# Shaping a minibinder against riboflavin synthase

A phenylalanine stood among leucines and valines on a helix of our target, bacterial riboflavin synthase, in the middle of the greasy patch that a 65-residue, three-helix minibinder was drawn to cover. Nothing went to the bench: every structure and every effect on binding was a model's prediction.

The target sequence: MFTGIVEEVGTIAAVEPAGNGVIFTVHASRVLDGMGLGDSASIEGACLTVTSILEGGFTVQAIGTTLERTTFGGFRVGQRVNLERALAFGARLGGHLVAGHVDGVGQVTRIEPREELTLIDFTLPQEVTGVTVLHGSITLNGISLTVNDLPAPGVCQVSIIPFTWEHTSIGDLREGTAVNVEGDMIGKFVRNLLGAPGRGTVPGEMQADAAAIREAWGYA

The starting binder: MIELKDATDFKSLRIYLIQLFEYSKEKGIGKSTDEDPYFDMEFLLKEYEFETLKSKLEIYVDAFL

Predicted complex (target, then binder):
């Protein structure tokens, strides 16, 4: 489990085929403190197992599903990546709960600098669209963010303050860049309970179900 | 029988979520599976601070109802 509060920006130092997958060597410093073999680390929002620890870095192995469902298949040597260690037992939550299970890949469609922040628009994977709501949480490349706007169907906008721009890999994004997207666990939980209606239109059957829930809660 | 706005601590928030789940299950509302959501509920109640979890639940419940 992770928080989406990036601890460090690491660098991909090596990309080596290995059996059914790829071994990535990641240069890091801060996240190495207390790191052990078999630990989970978030790398650009994907949870991977530490397979070796090196001076100034560590390795992970990504297998076929990770390579196909994330941006990992396109990683190159020199690429900067967001790093976060797994939550320690009993640790307080800073951002939101992030599983490190990327739901899919989106694409940056717009970057608009403003005086005090930068707006980023990106496409949502189909798996995330039904749980992405205004003011809800979303994870982009392992960064916990708030949904600022939903400017079009299947498009999410976030606002990036200068601290986040400067201290994460998000500063490397350009229009057309692929990004890892994970939906909010709380949103998925509530949708599974309530059967979230389609965005912009609530079918009559789904409206009746929502009204029945509201009425039941108010009957006492 | 409590509303989300009336939950003031983890105990009352748990009661709200259990009531919501049991009502939805009884009425056949939502994307019910064979899996019991109590594990996910208890995980969220354990990992979040109360005000944060309540605030996020309000956002999603309002959006989906």
């Amino acid at each position: 489990m992770f928080t989406g509060i990036v601890e460090e920006v690491g660098t991909i130092a090596a990309v080596e085929p290995a059996g059914n997958g790829v071994i990535f060597t990641v240069h890091a410093s801060r996240v190495l403190d207390g790191m052990g073999l078999g630990d989970s680390a978030s790398i650009e929002g994907a949870c991977l197992t530490v397979t070796s620890i090196l001076e100034g870095g560590f390795t992970v192995q990504a297998i076929g599903t990770t390579l196909e469902r994330t941006t990992f298949g396109g990683f190159r040597v020199g690429q900067r990546v967001n790093l976060e260690r797994a939550l320690a037992f009993g640790a307080r939550l800073g951002g939101h709960l992030v599983a490190g299970h990327v739901d899919g890949v989106g694409q940056v469609t717009r970057i608009e600098p403003r005086e005090e922040l930068t707006l980023i628009d990106f496409t949502l994977p189909q798996e995330v669209t039904g749980v992405t709501v205004l003011h809800g949480s979303i994870t982009l490349n392992g960064i916990s963010l708030t949904v600022n706007d939903l400017p079009a169907p299947g498009v999410c906008q976030v606002s990036i303050i200068p601290f986040t721009w400067e201290h994460t890999s998000i500063g490397d994004l350009r229009e057309g860049t692929a990004v890892n997207v994970e939906g909010d666990m709380i949103g998925k939980f509530v949708r599974n309970l309530l059967g979230a209606p389609g965005r912009g239109t609530v079918p009559g059957e789904m409206q009746a179900d929502a009204a029945a829930i509201r009425e039941a809660w108010g009957y006492a | 029988m409590i509303e989300l706005k009336d939950a003031t601590d983890f105990k009352s928030l748990r009661i709200y979520l259990i009531q919501l789940f049991e009502y939805s299950k009884e009425k056949g509302i939502g994307k019910s599976t064979d899996e019991d959501p109590y594990f996910d509920m208890e995980f969220l109640l354990k990992e979040y601070e109360f005000e944060t979890l309540k605030s996020k639940l309000e956002i999603y419940v309002d959006a989906f109802l």

That phenylalanine was the target's F189. Every mutation was made in the binder, and each mutant was compared with the running best, initially the starting design.

## L20N

L20, in the binder's first helix, rested against target L194 and W217. The L20N mutant was predicted to lose affinity. Asparagine touched L193 instead, the binder moved, and its K31 lost a backbone hydrogen bond to target N192. A polar amide was probably a poor partner for this hydrophobic surface.

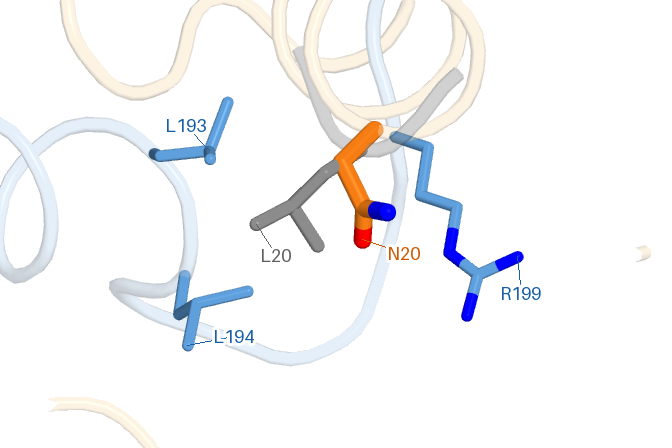
L20N near target L193, L194 and R199, with the old side chain gray, the new one orange and target residues blue. Here and below, any dashes link polar atoms that lie close in one sampled model; the text goes by what most predictions agree on, which may be fewer bonds.

## K31V

The binder's loop residue K31 made that backbone bond while holding its positive charge near target R191. With valine in place, modelled binding stayed about the same. V31 only grazed N192 and G195, so relief from charge repulsion may have offset the lost bond, or neither mattered much.

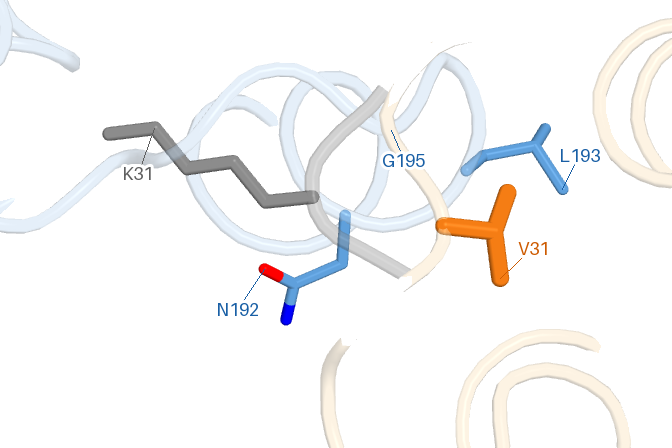
K31V beside target N192, L193 and G195.

## L57Y

In the third helix, L57 brushed target I186 and V190. For L57Y, the prediction was reduced binding. Tyrosine pressed against I186, F189 and V190, but the binder shifted, its D40 and L44 came off F189, and its L53 left I186. The large ring apparently made room by displacing its neighbors.

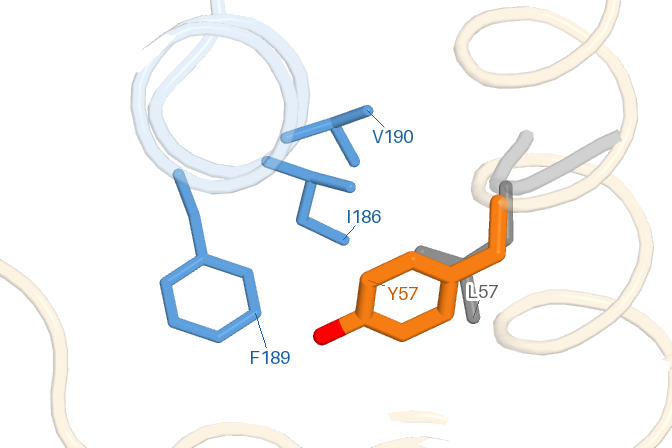
L57Y with target I186, F189 and V190.

## K56Q

K56, on the same helix, formed a salt bridge with target D184, hydrogen-bonded to S137 and leaned on I186. Computed binding held steady with K56Q. Glutamine gave up the salt bridge but kept the other interactions, suggesting that the charge was dispensable.

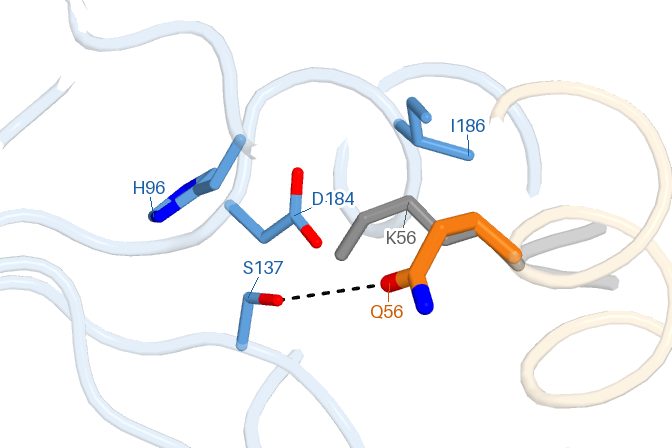
K56Q among target H96, S137, D184 and I186.

## S24W

The small S24, in the first helix, hydrogen-bonded to the backbone of target L193. The S24W mutant was expected to lose affinity. Tryptophan lay against L194 and the binder resettled, gaining contact with F189 but losing it with H96. Trading a snug polar bond for bulk was the likely cost.

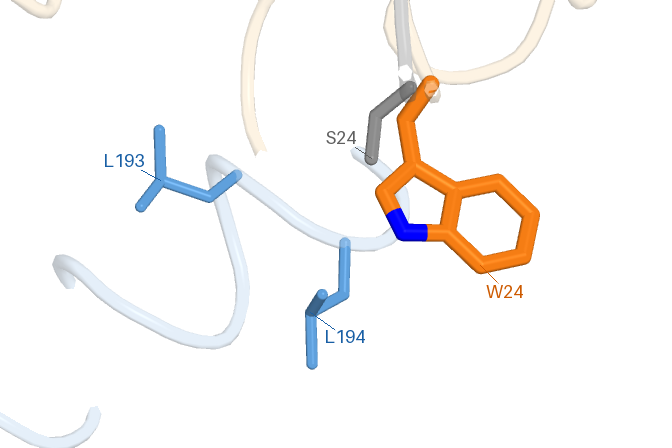
S24W next to target L193 and L194.

## I2Y

Near the binder's amino terminus, I2 just reached target W217. With tyrosine there, the binder was predicted to bind about as before. Y2 met target Q207, but a contact from a presumably mobile tail seemed to be worth little.

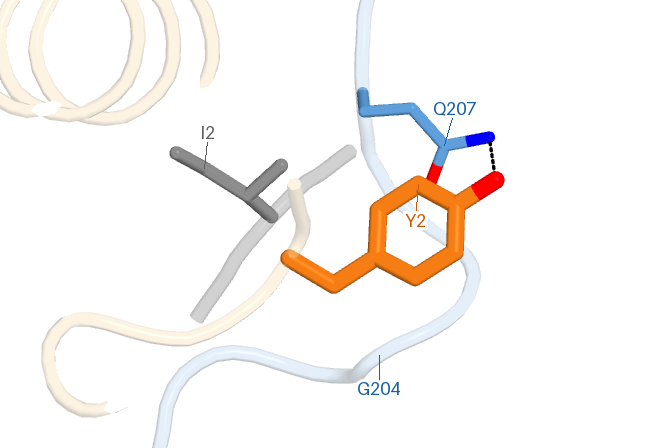
I2Y near target G204 and Q207.

## K31F

We returned to K31, with its backbone bond to target N192 and its charge near R191. The prediction for K31F was no real change. Phenylalanine kept the bond and lay against N192 and L193, while binder L17 reached F189. Taken with valine, this suggested a position tolerant of quite different side chains.

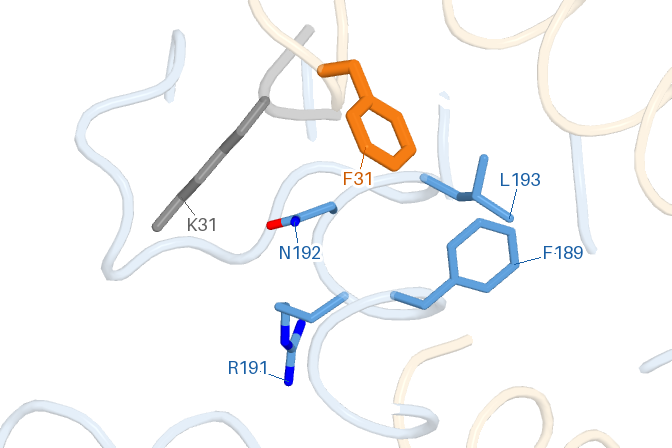
K31F with target F189, R191, N192 and L193.

## L17S, F43Q and E49G

In the first helix, L17 grazed target F189; in the second, F43 nestled against target M1, L97 and M185; and the loop residue E49 skimmed target R92. Modelled binding deteriorated sharply with L17S, F43Q and E49G together. S17 and G49 made no lasting contact, Q43 hardly reached target M1, and the displaced binder lost further contacts with F189, N192 and L194. Losing the aromatic ring was a plausible cause, though the mutations were never separated.

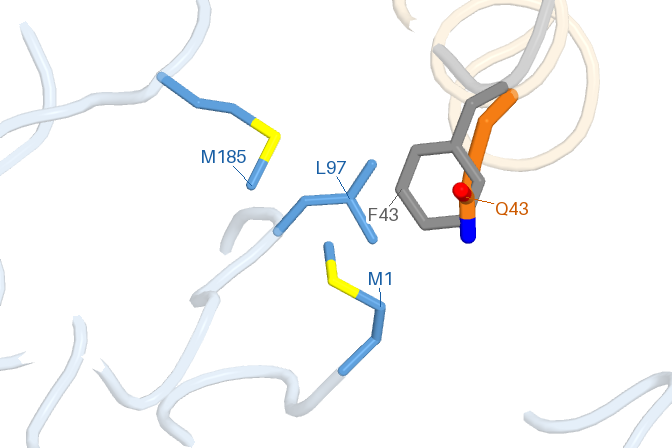
F43Q facing target M1, L97 and M185.

## E47Q

E47, late in the second helix, rested on target L97. The E47Q mutant was predicted to match the running best. Glutamine kept that contact and made a backbone hydrogen bond to L93. The binder shifted toward target R92 while its Y48 left L93 and H96, so gains and losses may have cancelled.

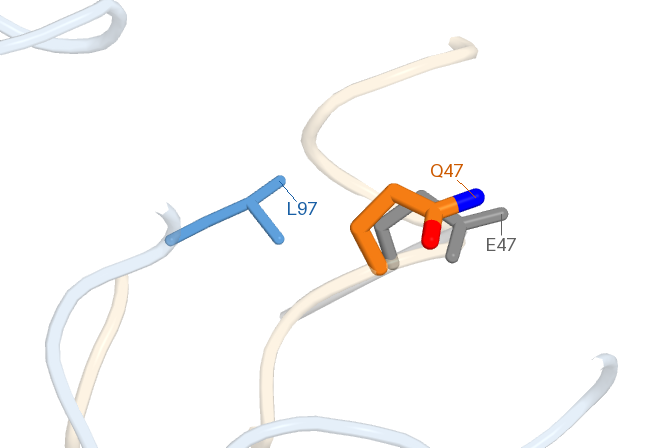
E47Q beside target L97.

## L20F, L57I and F64M

Here L20 lay on target L194 and W217, L57 brushed I186 and V190, and F64, in the third helix, covered V133, G187, V190, R191 and L194. With L20F, L57I and F64M in place, the binder was expected to bind worse. F20 added I213, I57 remained a glancing contact, and M64 exchanged V133 for V131. The binder's K31 lost its backbone bond, but the contacts offered no clear explanation, and no single mutation could be blamed.

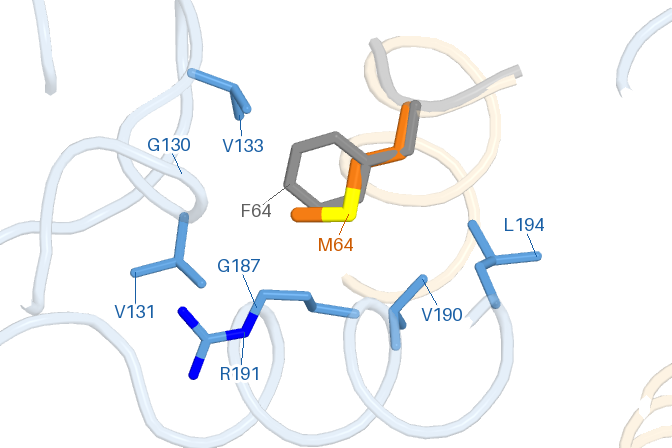
F64M among target G130, V131, V133, G187, V190, R191 and L194.

## I29T

I29, in the loop after the first helix, touched target L194, D209 and I213. The prediction for I29T was enhanced binding, and it became the running best. Threonine only skimmed L194 and G195, but the binder resettled, bringing its L17 and L57 onto F189 and its P37 onto L193, while losing the K31 backbone bond and contact with H96. The smaller side chain may have allowed a better seat on the target helix, although S24W had made similar gains on F189 without benefit.

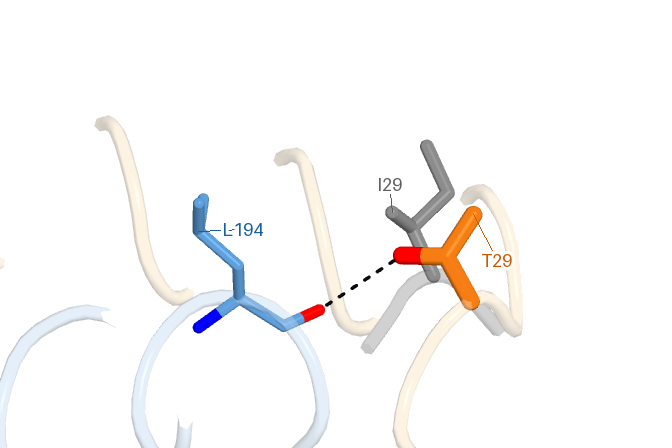
I29T next to target L194.

## Y23E

In the new running best, Y23 of the first helix had no persistent target contact. Computed binding was essentially unchanged by Y23E. The binder moved, but glutamate found no partner either, as one might expect of an exposed position. The mutation was set aside.

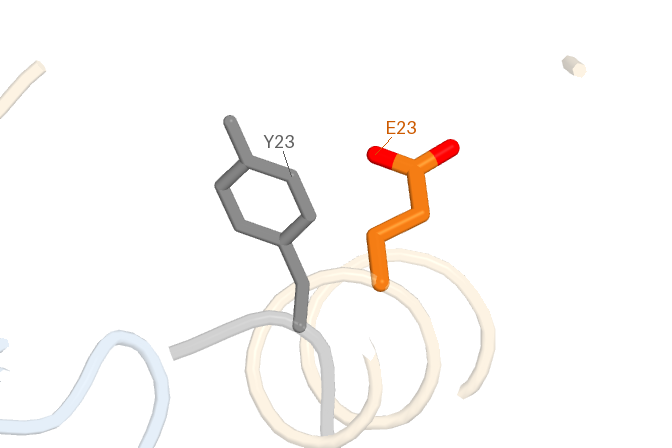
Y23E, with no target residue close enough to draw.

## P37I

P37, in the second helix, sat against target L193. The P37I mutant was predicted to gain affinity and became the running best, retaining I29T. Isoleucine contacted N192. Elsewhere, binder F10 and E49 reached target R92, and E47 traded its L97 contact for a backbone bond to L93. Replacing rigid proline perhaps let the helix settle more favorably.

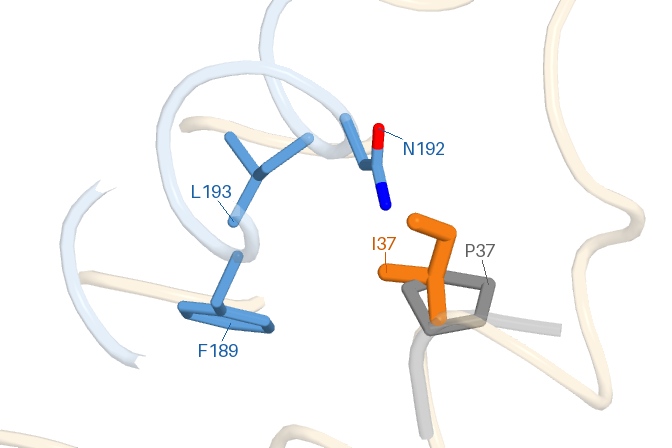
P37I with target F189, N192 and L193.

## E26K

E26, in the first helix, had no stable partner on the target. With lysine in place, modelled binding was about the same. K26 also stayed clear of the target, which probably explained why reversing the charge mattered so little.

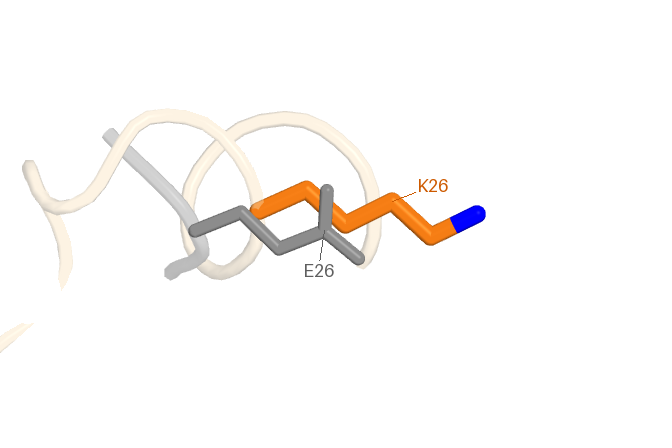
E26K, with no target residue near enough to show.

## Y23E, L45F and F64L

In the running best, Y23 now hydrogen-bonded to the backbone of target A212 and touched A212, I213, A216 and W217. L45, in the second helix, made a backbone bond to R92, and F64 covered G130, V131, V133, G187, V190 and R191. The prediction for Y23E, L45F and F64L together was enhanced binding, and all were kept.

Neither E23 nor F45 held a target contact, and L64 touched just V190 and R191. The binder shifted off W217 and R92, while its L17 and I37 gained L193 and its E47 regained L97. A better fit around L193 may have outweighed the losses at the edges. Y23E alone had been neutral in an earlier background, so the credit remained with the combination.

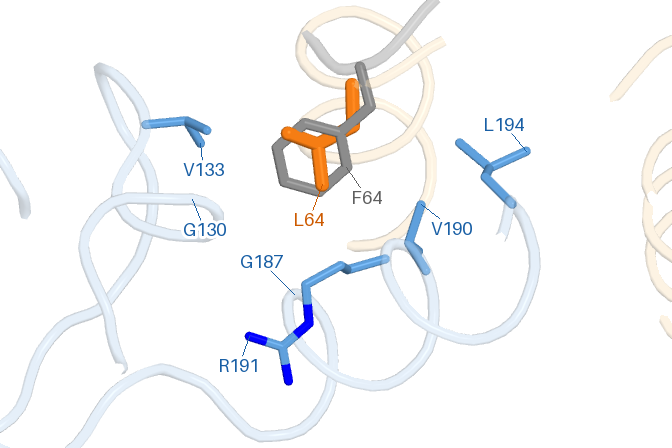
F64L among target G130, V133, G187, V190, R191 and L194.

## What the predictions favored

The overall best carried Y23E, I29T, P37I, L45F and F64L. Its modelled interface was confident, and it was predicted to bind far better than the start.

The final binder: MIELKDATDFKSLRIYLIQLFEESKEKGTGKSTDEDIYFDMEFLFKEYEFETLKSKLEIYVDALL

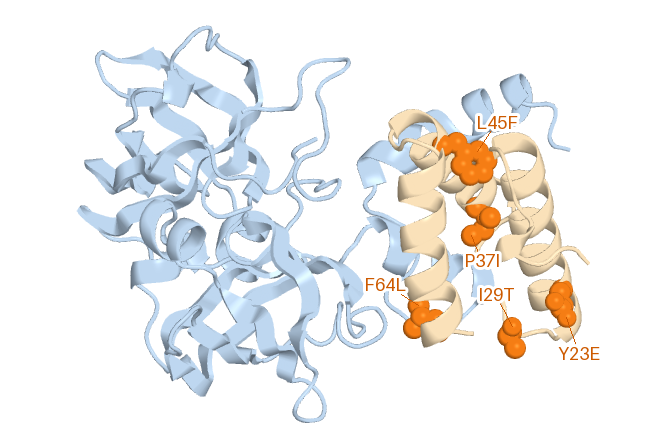
The final complex, with the target pale blue, the binder pale orange and side chains that differ from the start as orange spheres.

The predictions favored a close hydrophobic fit along the target helix from M185 to L194. Binder L17, M41, L44 and L57 surrounded F189, while L17, L20, F21 and I37 covered L193. On one flank, binder F43 and Y48 lay over target L97. On the other, binder Y60 rested on I186 and V190 and hydrogen-bonded to D184 and the S137 backbone. Neither tyrosine was mutated, so their importance was inferred from structure alone.

Near the end of that target helix, small polar side chains were preferred: binder S24 and T29 both finished hydrogen-bonded to the L194 backbone. Isoleucine was favored over proline at binder position 37, whereas positions 2, 26, 31 and 47 tolerated the changes tried, and 56 did not need its charge.

The predictions argued against asparagine at binder position 20, large aromatics at 24 or 57 and, less certainly, polar replacements at 17 and 43. Extra contact was no guarantee of improvement; what this target appeared to reward was side chains sized to let the whole binder settle around F189 and L193.